The binder covers a largely hydrophobic surface on a polyketide cyclase from Actinomycetes, where a leucine-rich helical stretch lies beside loops that present a phenylalanine and an arginine. All structures and binding changes described here come from computation, and none from the lab.

Target sequence: MRYESTVVIDAPPSRVWEVFSDIARWPEWTPTVDALDLLDPGPLRVGSRARIRQPRLPEAVWRVTELADGRRFTWVSGGFGLRTAGIHEIEATPGGTRALLVIEQRGPLAPLVNLLAGRLTRRYLELEGQGLKARSERP

Starting binder sequence: MDIKEEVLKVMDLIYHLAVEYGRPQIVMKYFRKFLRGVFKRNGLKGFDRLDKLFEEIIKELVRKGDNVSEEEIKEIMEKLKKLFLEIVRENEQ

Predicted complex (target, then binder):
């Protein structure tokens, strides 16, 4: 199951990336993240882990599996029954930046999670995108 | 890969879904199917004992409808966890 949200941001790609990749500060601007605890100190890198608490979702540890600095990072949570990937990508536009946020869910329990929480997941992506926009457009 | 630890993580997810979204009979039907698949793919014996427990649990959840408390779901998950761990120990002999 795949959920996407795209947002156009009136800020340079470097600014948007600075906001997006500074995961420790996500609770400040992401209304769907109540808390984020860095489990691996230092700059965001492949292998970085964060424990994230979100309303109505189980607390989960997310691990960065892909990072293209200034462009994209992916982190993954879950395992055997459900694997969730969060994909975060930006690209330059003539007027600023376009951001793409993706949730991909795979595994035998993905249909159950989609049935129960699919609408919530779609809404959370929209809110994350809008939060990224609002924070990035501030000086 | 530690199958035991991975199934225990799935049990945490199952508990959350059952409590948060108020459809525990549906959640348990999916968990039953998931766990049956784990046993089959990994050559584990003894799923018939879990399958019988699932049957009893799902029947009761259907009967109760909206009247299933978080404490009841917790008790259900503890029963499933206890039996699962017992069966895993038997497979490790």
């Amino acid at each position: 199951m795949r959920y996407e949200s795209t947002v156009v941001i009136d800020a340079p790609p470097s600014r948007v990336w600075e906001v997006f990749s500074d995961i420790a500060r996500w609770p400040e601007w992401t209304p769907t993240v109540d808390a984020l605890d860095l489990l691996d100190p230092g700059p965001l890198r492949v292998g970085s882990r964060a424990r994230i608490r979100q309303p109505r979702l189980p607390e989960a540890v997310w691990r960065v599996t892909e990072l293209a600095d200034g462009r994209r990072f992916t982190w993954v949570s879950g395992g055997f029954g459900l694997r969730t990937a969060g994909i975060h990508e930006i690209e330059a536009t003539p007027g600023g930046t376009r951001a793409l946020l993706v949730i991909e869910q795979r595994g035998p329990l993905a249909p159950l999670v989609n049935l129960l929480a699919g609408r919530l997941t779609r809404r959370y992506l929209e809110l994350e995108g809008q939060g990224l926009k609002a924070r990035s457009e501030r000086p | 890969m530690d199958i035991k630890e991975e199934v225990l993580k799935v049990m945490d997810l199952i508990y959350h879904l059952a409590v948060e979204y108020g459809r525990p009979q549906i959640v348990m039907k999916y968990f039953r199917k998931f766990l049956r698949g784990v046993f089959k793919r990994n050559g584990l014996k003894g799923f018939d004992r879990l399958d019988k427990l699932f049957e009893e649990i799902i029947k009761e959840l259907v009967r109760k409808g909206d009247n299933v408390s978080e404490e009841e779901i917790k008790e259900i998950m503890e029963k499933l966890k206890k039996l699962f761990l017992e069966i895993v120990r038997e497979n490790e002999q």

The binder, a 93-residue miniprotein, meets this surface mainly with its first two helices. Each mutant is made from the best design so far, the incumbent, and compared with it.

## Mutant 1: L13N and E20K

In the binder's first helix, L13 rests on the target's L82, and E20 forms a salt bridge with the target's R56. With L13N and E20K, the binder is predicted to end up binding far worse. No reliable pose emerges. Lysine probably repels R56 and asparagine suits a greasy surface poorly, but their effects cannot be separated.

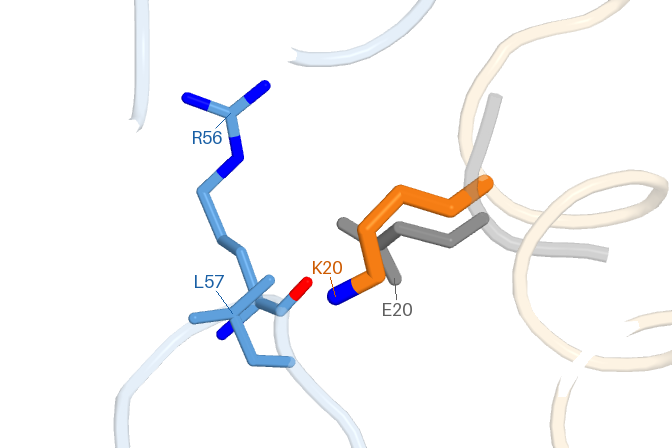
E20K near target R56 and L57, with the old side chain gray, the new one orange and the target's residues blue. Only one of the repeated predictions is pictured each time, with dashes for its possible hydrogen bonds; some don't hold up in repeat predictions, and the text doesn't count them.

## Mutant 2: V7P and I26M

Binder V7, in the first helix, grazes target F80, while I26, in the second, grazes L112 and L115. V7P with I26M likely leaves complex formation about unaffected. P7 makes no lasting contact and binder I3 and V38 leave F80, but M26 settles on L112 and V10 reaches L109. These shifts may cancel.

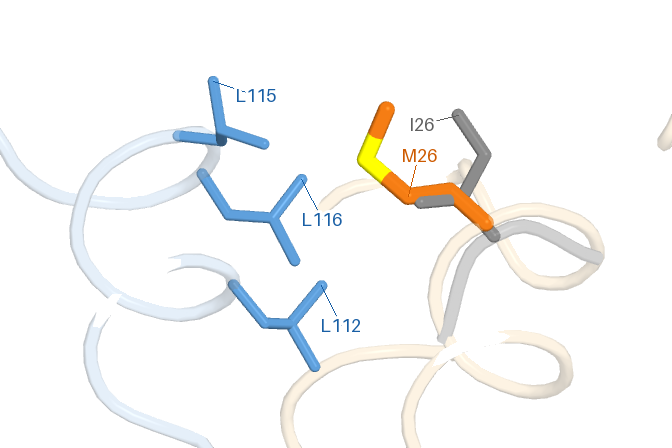
I26M beside target L112, L115 and L116.

## Mutant 3: V7T and V27T

Binder V7 lies at the edge of target F80, and V27, in the second helix, sits against L112. For V7T with V27T, the computed call is better, and this mutant becomes the incumbent. Both threonines touch the target only lightly, so their own contacts do not explain the gain. A subtle reseating may, since binder V10 now meets F80 and F34 meets L109.

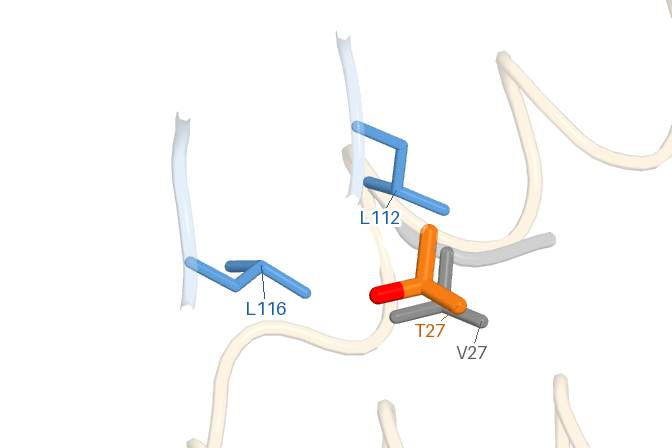
V27T beside target L112 and L116.

## Mutant 4: L17I and I26N

Binder L17, in the first helix, spans target L112 and L116, and I26 now leans on L115. L17I with I26N yields a binder predicted to grip the target far less firmly than the incumbent. I17 keeps only L112, which N26 just brushes. Both edits thin the hydrophobic cover on the target's leucines, a plausible cause.

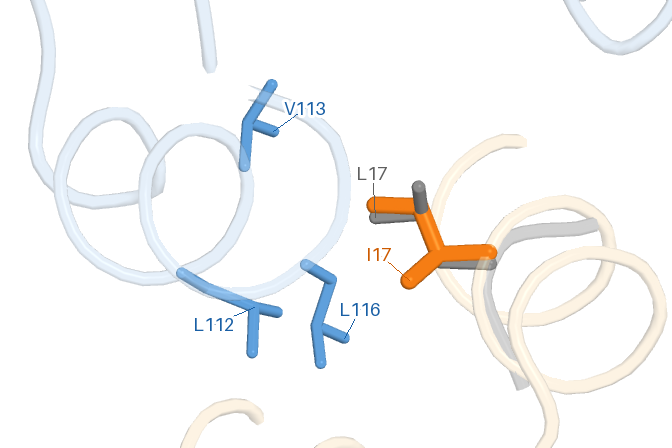
L17I beside target L112, V113 and L116.

## Mutant 5: V10S and V38L

Binder V10 and V38 contact target F80 from the first and second helices. With V10S and V38L, the binder is expected to bind about as well as before. S10 merely skims G81 and L109, but L38 holds F80, binder R41 joins it, and E6 hydrogen-bonds to its backbone. These contacts may offset the missing valine.

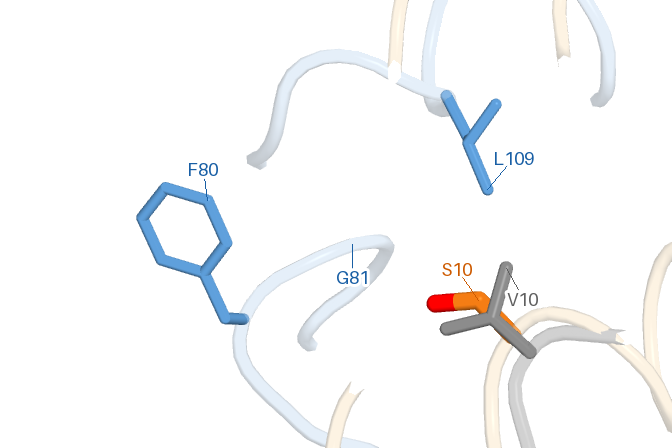
V10S beside target F80, G81 and L109.

## Mutant 6: M1H and L13Q

The binder's terminal M1 lies against target F80, and L13 against L82. M1H with L13Q likely disfavors complex formation, and strongly. H1 finds no stable partner, and Q13 leaves L82 for a faint touch on L109. As with asparagine earlier, a polar residue at position 13 may be ill suited to its nonpolar neighbors, though M1H could contribute.

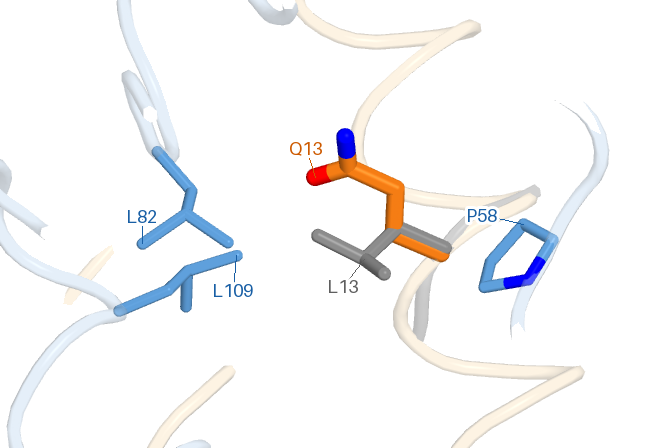
L13Q beside target P58, L82 and L109.

## Mutant 7: T7N and Y21I

Binder T7 grazes target F80. Y21, in the first helix, contacts R56, L116 and A117 and hydrogen-bonds to the R56 backbone. For T7N with Y21I, the predicted call is far worse. N7 grazes F80 just as threonine does, whereas I21 retains only L116. The likelier cause is that isoleucine cannot bridge loop and helix as the ring does.

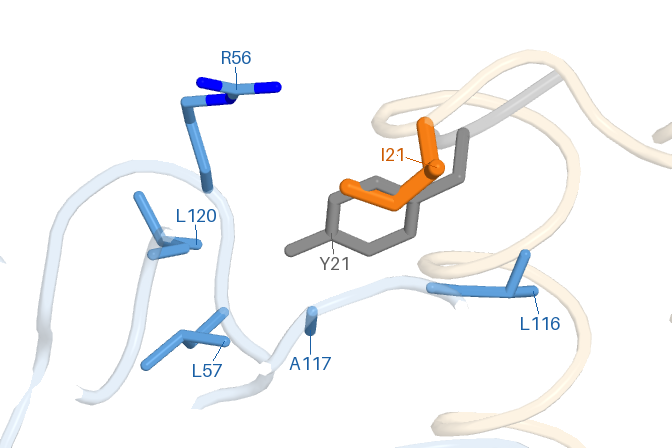
Y21I beside target R56, L57, L116, A117 and L120.

## Mutant 8: I3R and Y21V

Binder I3, early in the first helix, rests on target F80, and Y21 links R56 to L116 and A117. I3R with Y21V yields a binder modelled to hold the target much more loosely than the incumbent. R3 still reaches F80, but V21 is left with L116 alone. The repeated pattern suggests that short, branched side chains underfill this position.

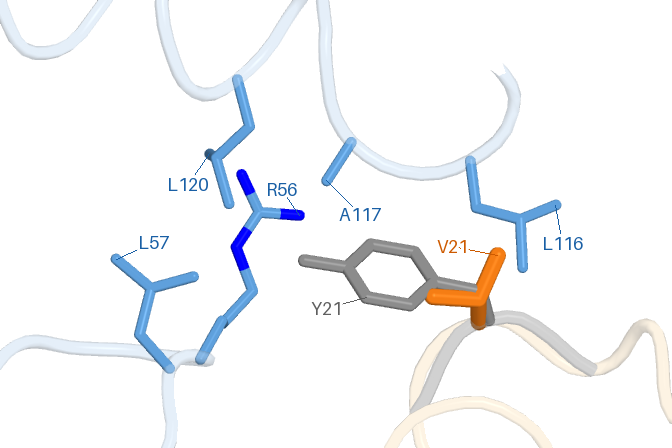
Y21V beside target R56, L57, L116, A117 and L120.

## Mutant 9: V10D and V38I

Binder V10 and V38 both flank target F80. With V10D and V38I, the binder ends up binding worse in the prediction. I38 keeps its contact, while D10 trades F80 for a hydrogen bond to the G81 backbone. Since neutral serine is tolerated here alongside V38L, the cost may lie in stripping water from a charged group.

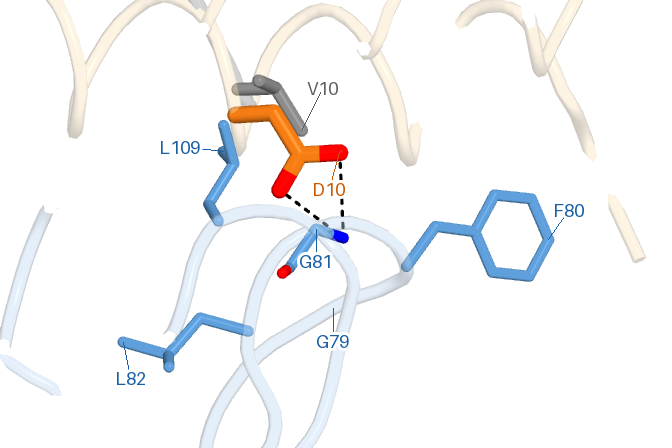
V10D beside target G79, F80, G81, L82 and L109.

## Mutant 10: T7M and L13F

Binder T7 only brushes target F80, and L13 touches L82. T7M with L13F is predicted to leave complex formation much as it is. M7 engages F80 and F13 spreads over P58, L82 and V113, but binder H16 loses L57 and its hydrogen bond to the R56 backbone. The larger side chains seem to fit at the expense of neighboring contacts.

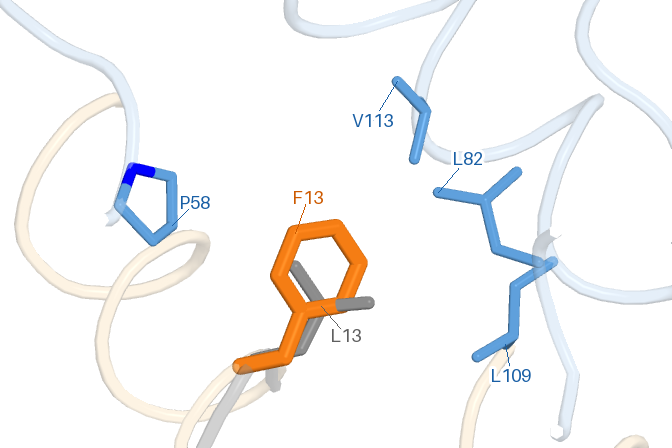
L13F beside target P58, L82, L109 and V113.

## Mutant 11: E20D and I26L

Binder E20 pairs with target R56, and I26 contacts L115. For E20D with I26L, the computed call is worse. D20 loses the salt bridge, L26 shifts to L112, and binder H16 again loses its backbone hydrogen bond. Methionine makes a similar shift at position 26 without evident harm, so suspicion falls on aspartate, which has the charge of glutamate but less reach.

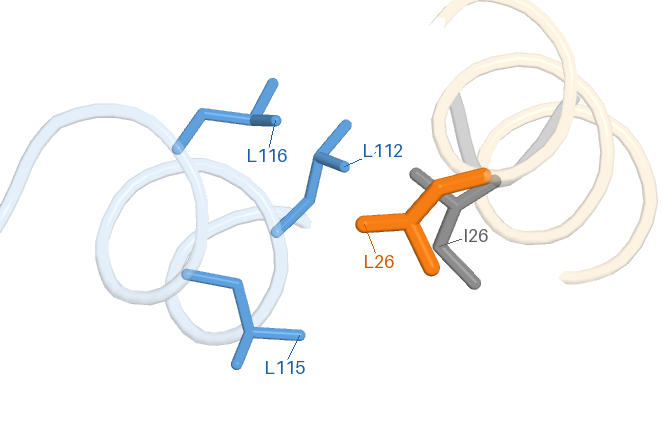
I26L beside target L112, L115 and L116.

## Mutant 12: E20Q and F34Y

Binder E20 supplies the negative charge opposite target R56. F34, in the second helix, nestles among F80, G81, P108 and L109. E20Q with F34Y yields a binder expected to grip far less firmly than the incumbent. Q20 touches R56 but cannot form a salt bridge. Y34 loses F80, as do binder M1, I3 and V10, so the added hydroxyl may also disturb that cluster.

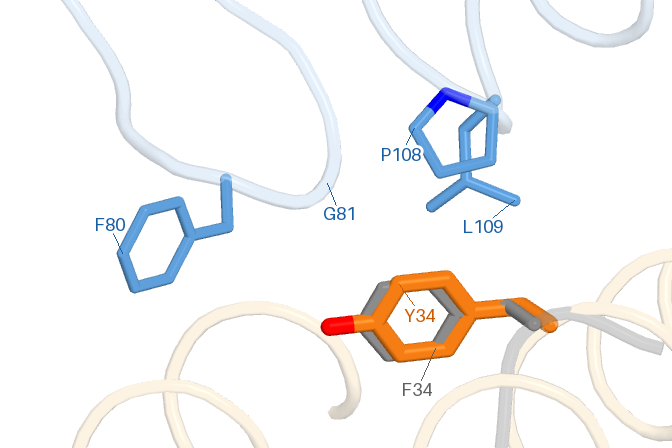
F34Y beside target F80, G81, P108 and L109.

## Mutant 13: L17Q and E20D

Binder L17 covers target L112 and L116, one helical turn from E20 and its partner R56. With L17Q and E20D, the binder is predicted to bind far worse, and the complex cannot be placed with confidence. The drop exceeds that of the earlier mutant carrying E20D, which suggests that a polar residue at position 17 adds its own penalty.

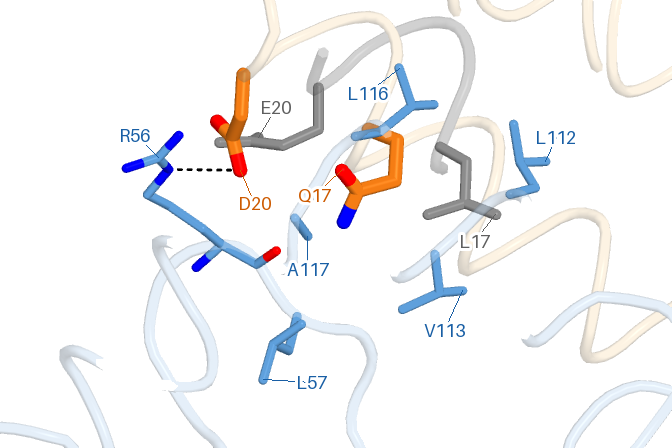
L17Q and E20D beside target R56, L57, L112, V113, L116 and A117.

## Mutant 14: H16F and Y21F

Binder H16, in the first helix, lies against target L57 and P58, while Y21 contacts R56, L116 and A117. Both hydrogen-bond to the R56 backbone. H16F with Y21F likely favors complex formation, and this mutant becomes the incumbent. The hydrogen bonds vanish, but F16 covers R56, L57 and P58, and F21 extends its contacts to L120. Broader nonpolar contact apparently outweighs the lost bonds, although neither edit can be credited alone.

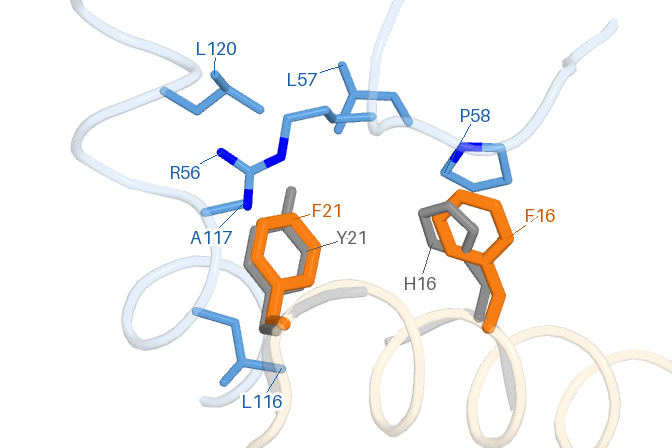
Y21F and H16F beside target R56, L57, P58, L116, A117 and L120.

## Mutant 15: F16A and Y30L

Binder F16 lies along target R56, L57 and P58, and Y30, in the second helix, covers P111 and L112. For F16A with Y30L, the predicted call is far worse. A16 reaches only P58, and L30 only L112. Each edit removes a broad ring, and the surface left uncovered probably accounts for the loss.

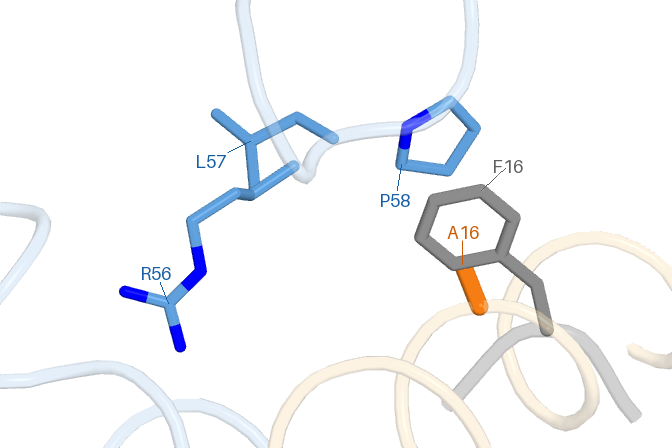
F16A beside target R56, L57 and P58.

## Mutant 16: I14T and F21L

Binder I14, in the first helix, lightly touches target L109 and L112, while F21 contacts R56, L116, A117 and L120. I14T with F21L yields a binder computed to grip much less firmly than the incumbent. T14 has no persistent contact, and L21 gives up R56 and L120. Like isoleucine and valine, leucine seems unable to replace the ring, though I14T may share responsibility.

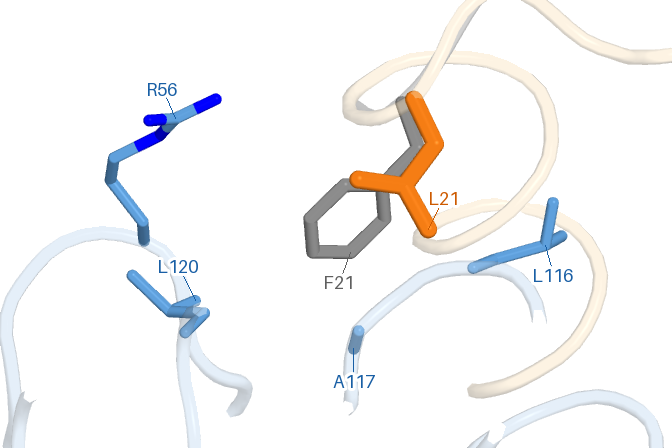
F21L beside target R56, L116, A117 and L120.

## What the target wants

The best design overall is mutant 14, which carries V7T, H16F, Y21F and V27T. It has a confidently modelled interface and is predicted to bind better than the starting design.

Final binder sequence: MDIKEETLKVMDLIYFLAVEFGRPQITMKYFRKFLRGVFKRNGLKGFDRLDKLFEEIIKELVRKGDNVSEEEIKEIMEKLKKLFLEIVRENEQ

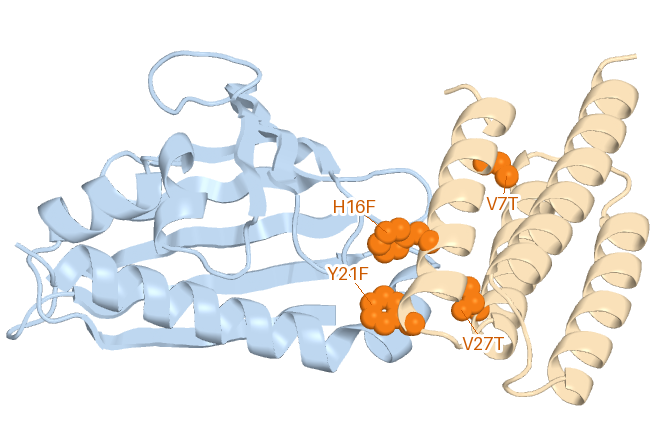
The final complex, with the target pale blue, the binder pale orange and the side chains that differ from the start as orange spheres.

Because the edits come in pairs, preferences at single positions are inferences. The predictions favor aromatic rings at binder positions 16 and 21, best as paired phenylalanines, covering the target's R56 loop and linking it to L116, A117 and L120. They favor glutamate at position 20, with both the charge and the length to pair with R56.

The rest of the interface is mainly hydrophobic. Binder L17, I26 and Y30 cover the target's helical stretch, while M1, I3, V10, F34 and V38 surround F80. Position 13 accepts leucine or phenylalanine, and the lightly engaged positions 7 and 27 do well as threonines.

The predictions argue against polar side chains at positions 13 and 17, a negative charge at 10, and lysine, aspartate or glutamine at 20. They also disfavor replacing the rings at 16, 21 and 30 with aliphatic side chains, and possibly adding a hydroxyl at 34.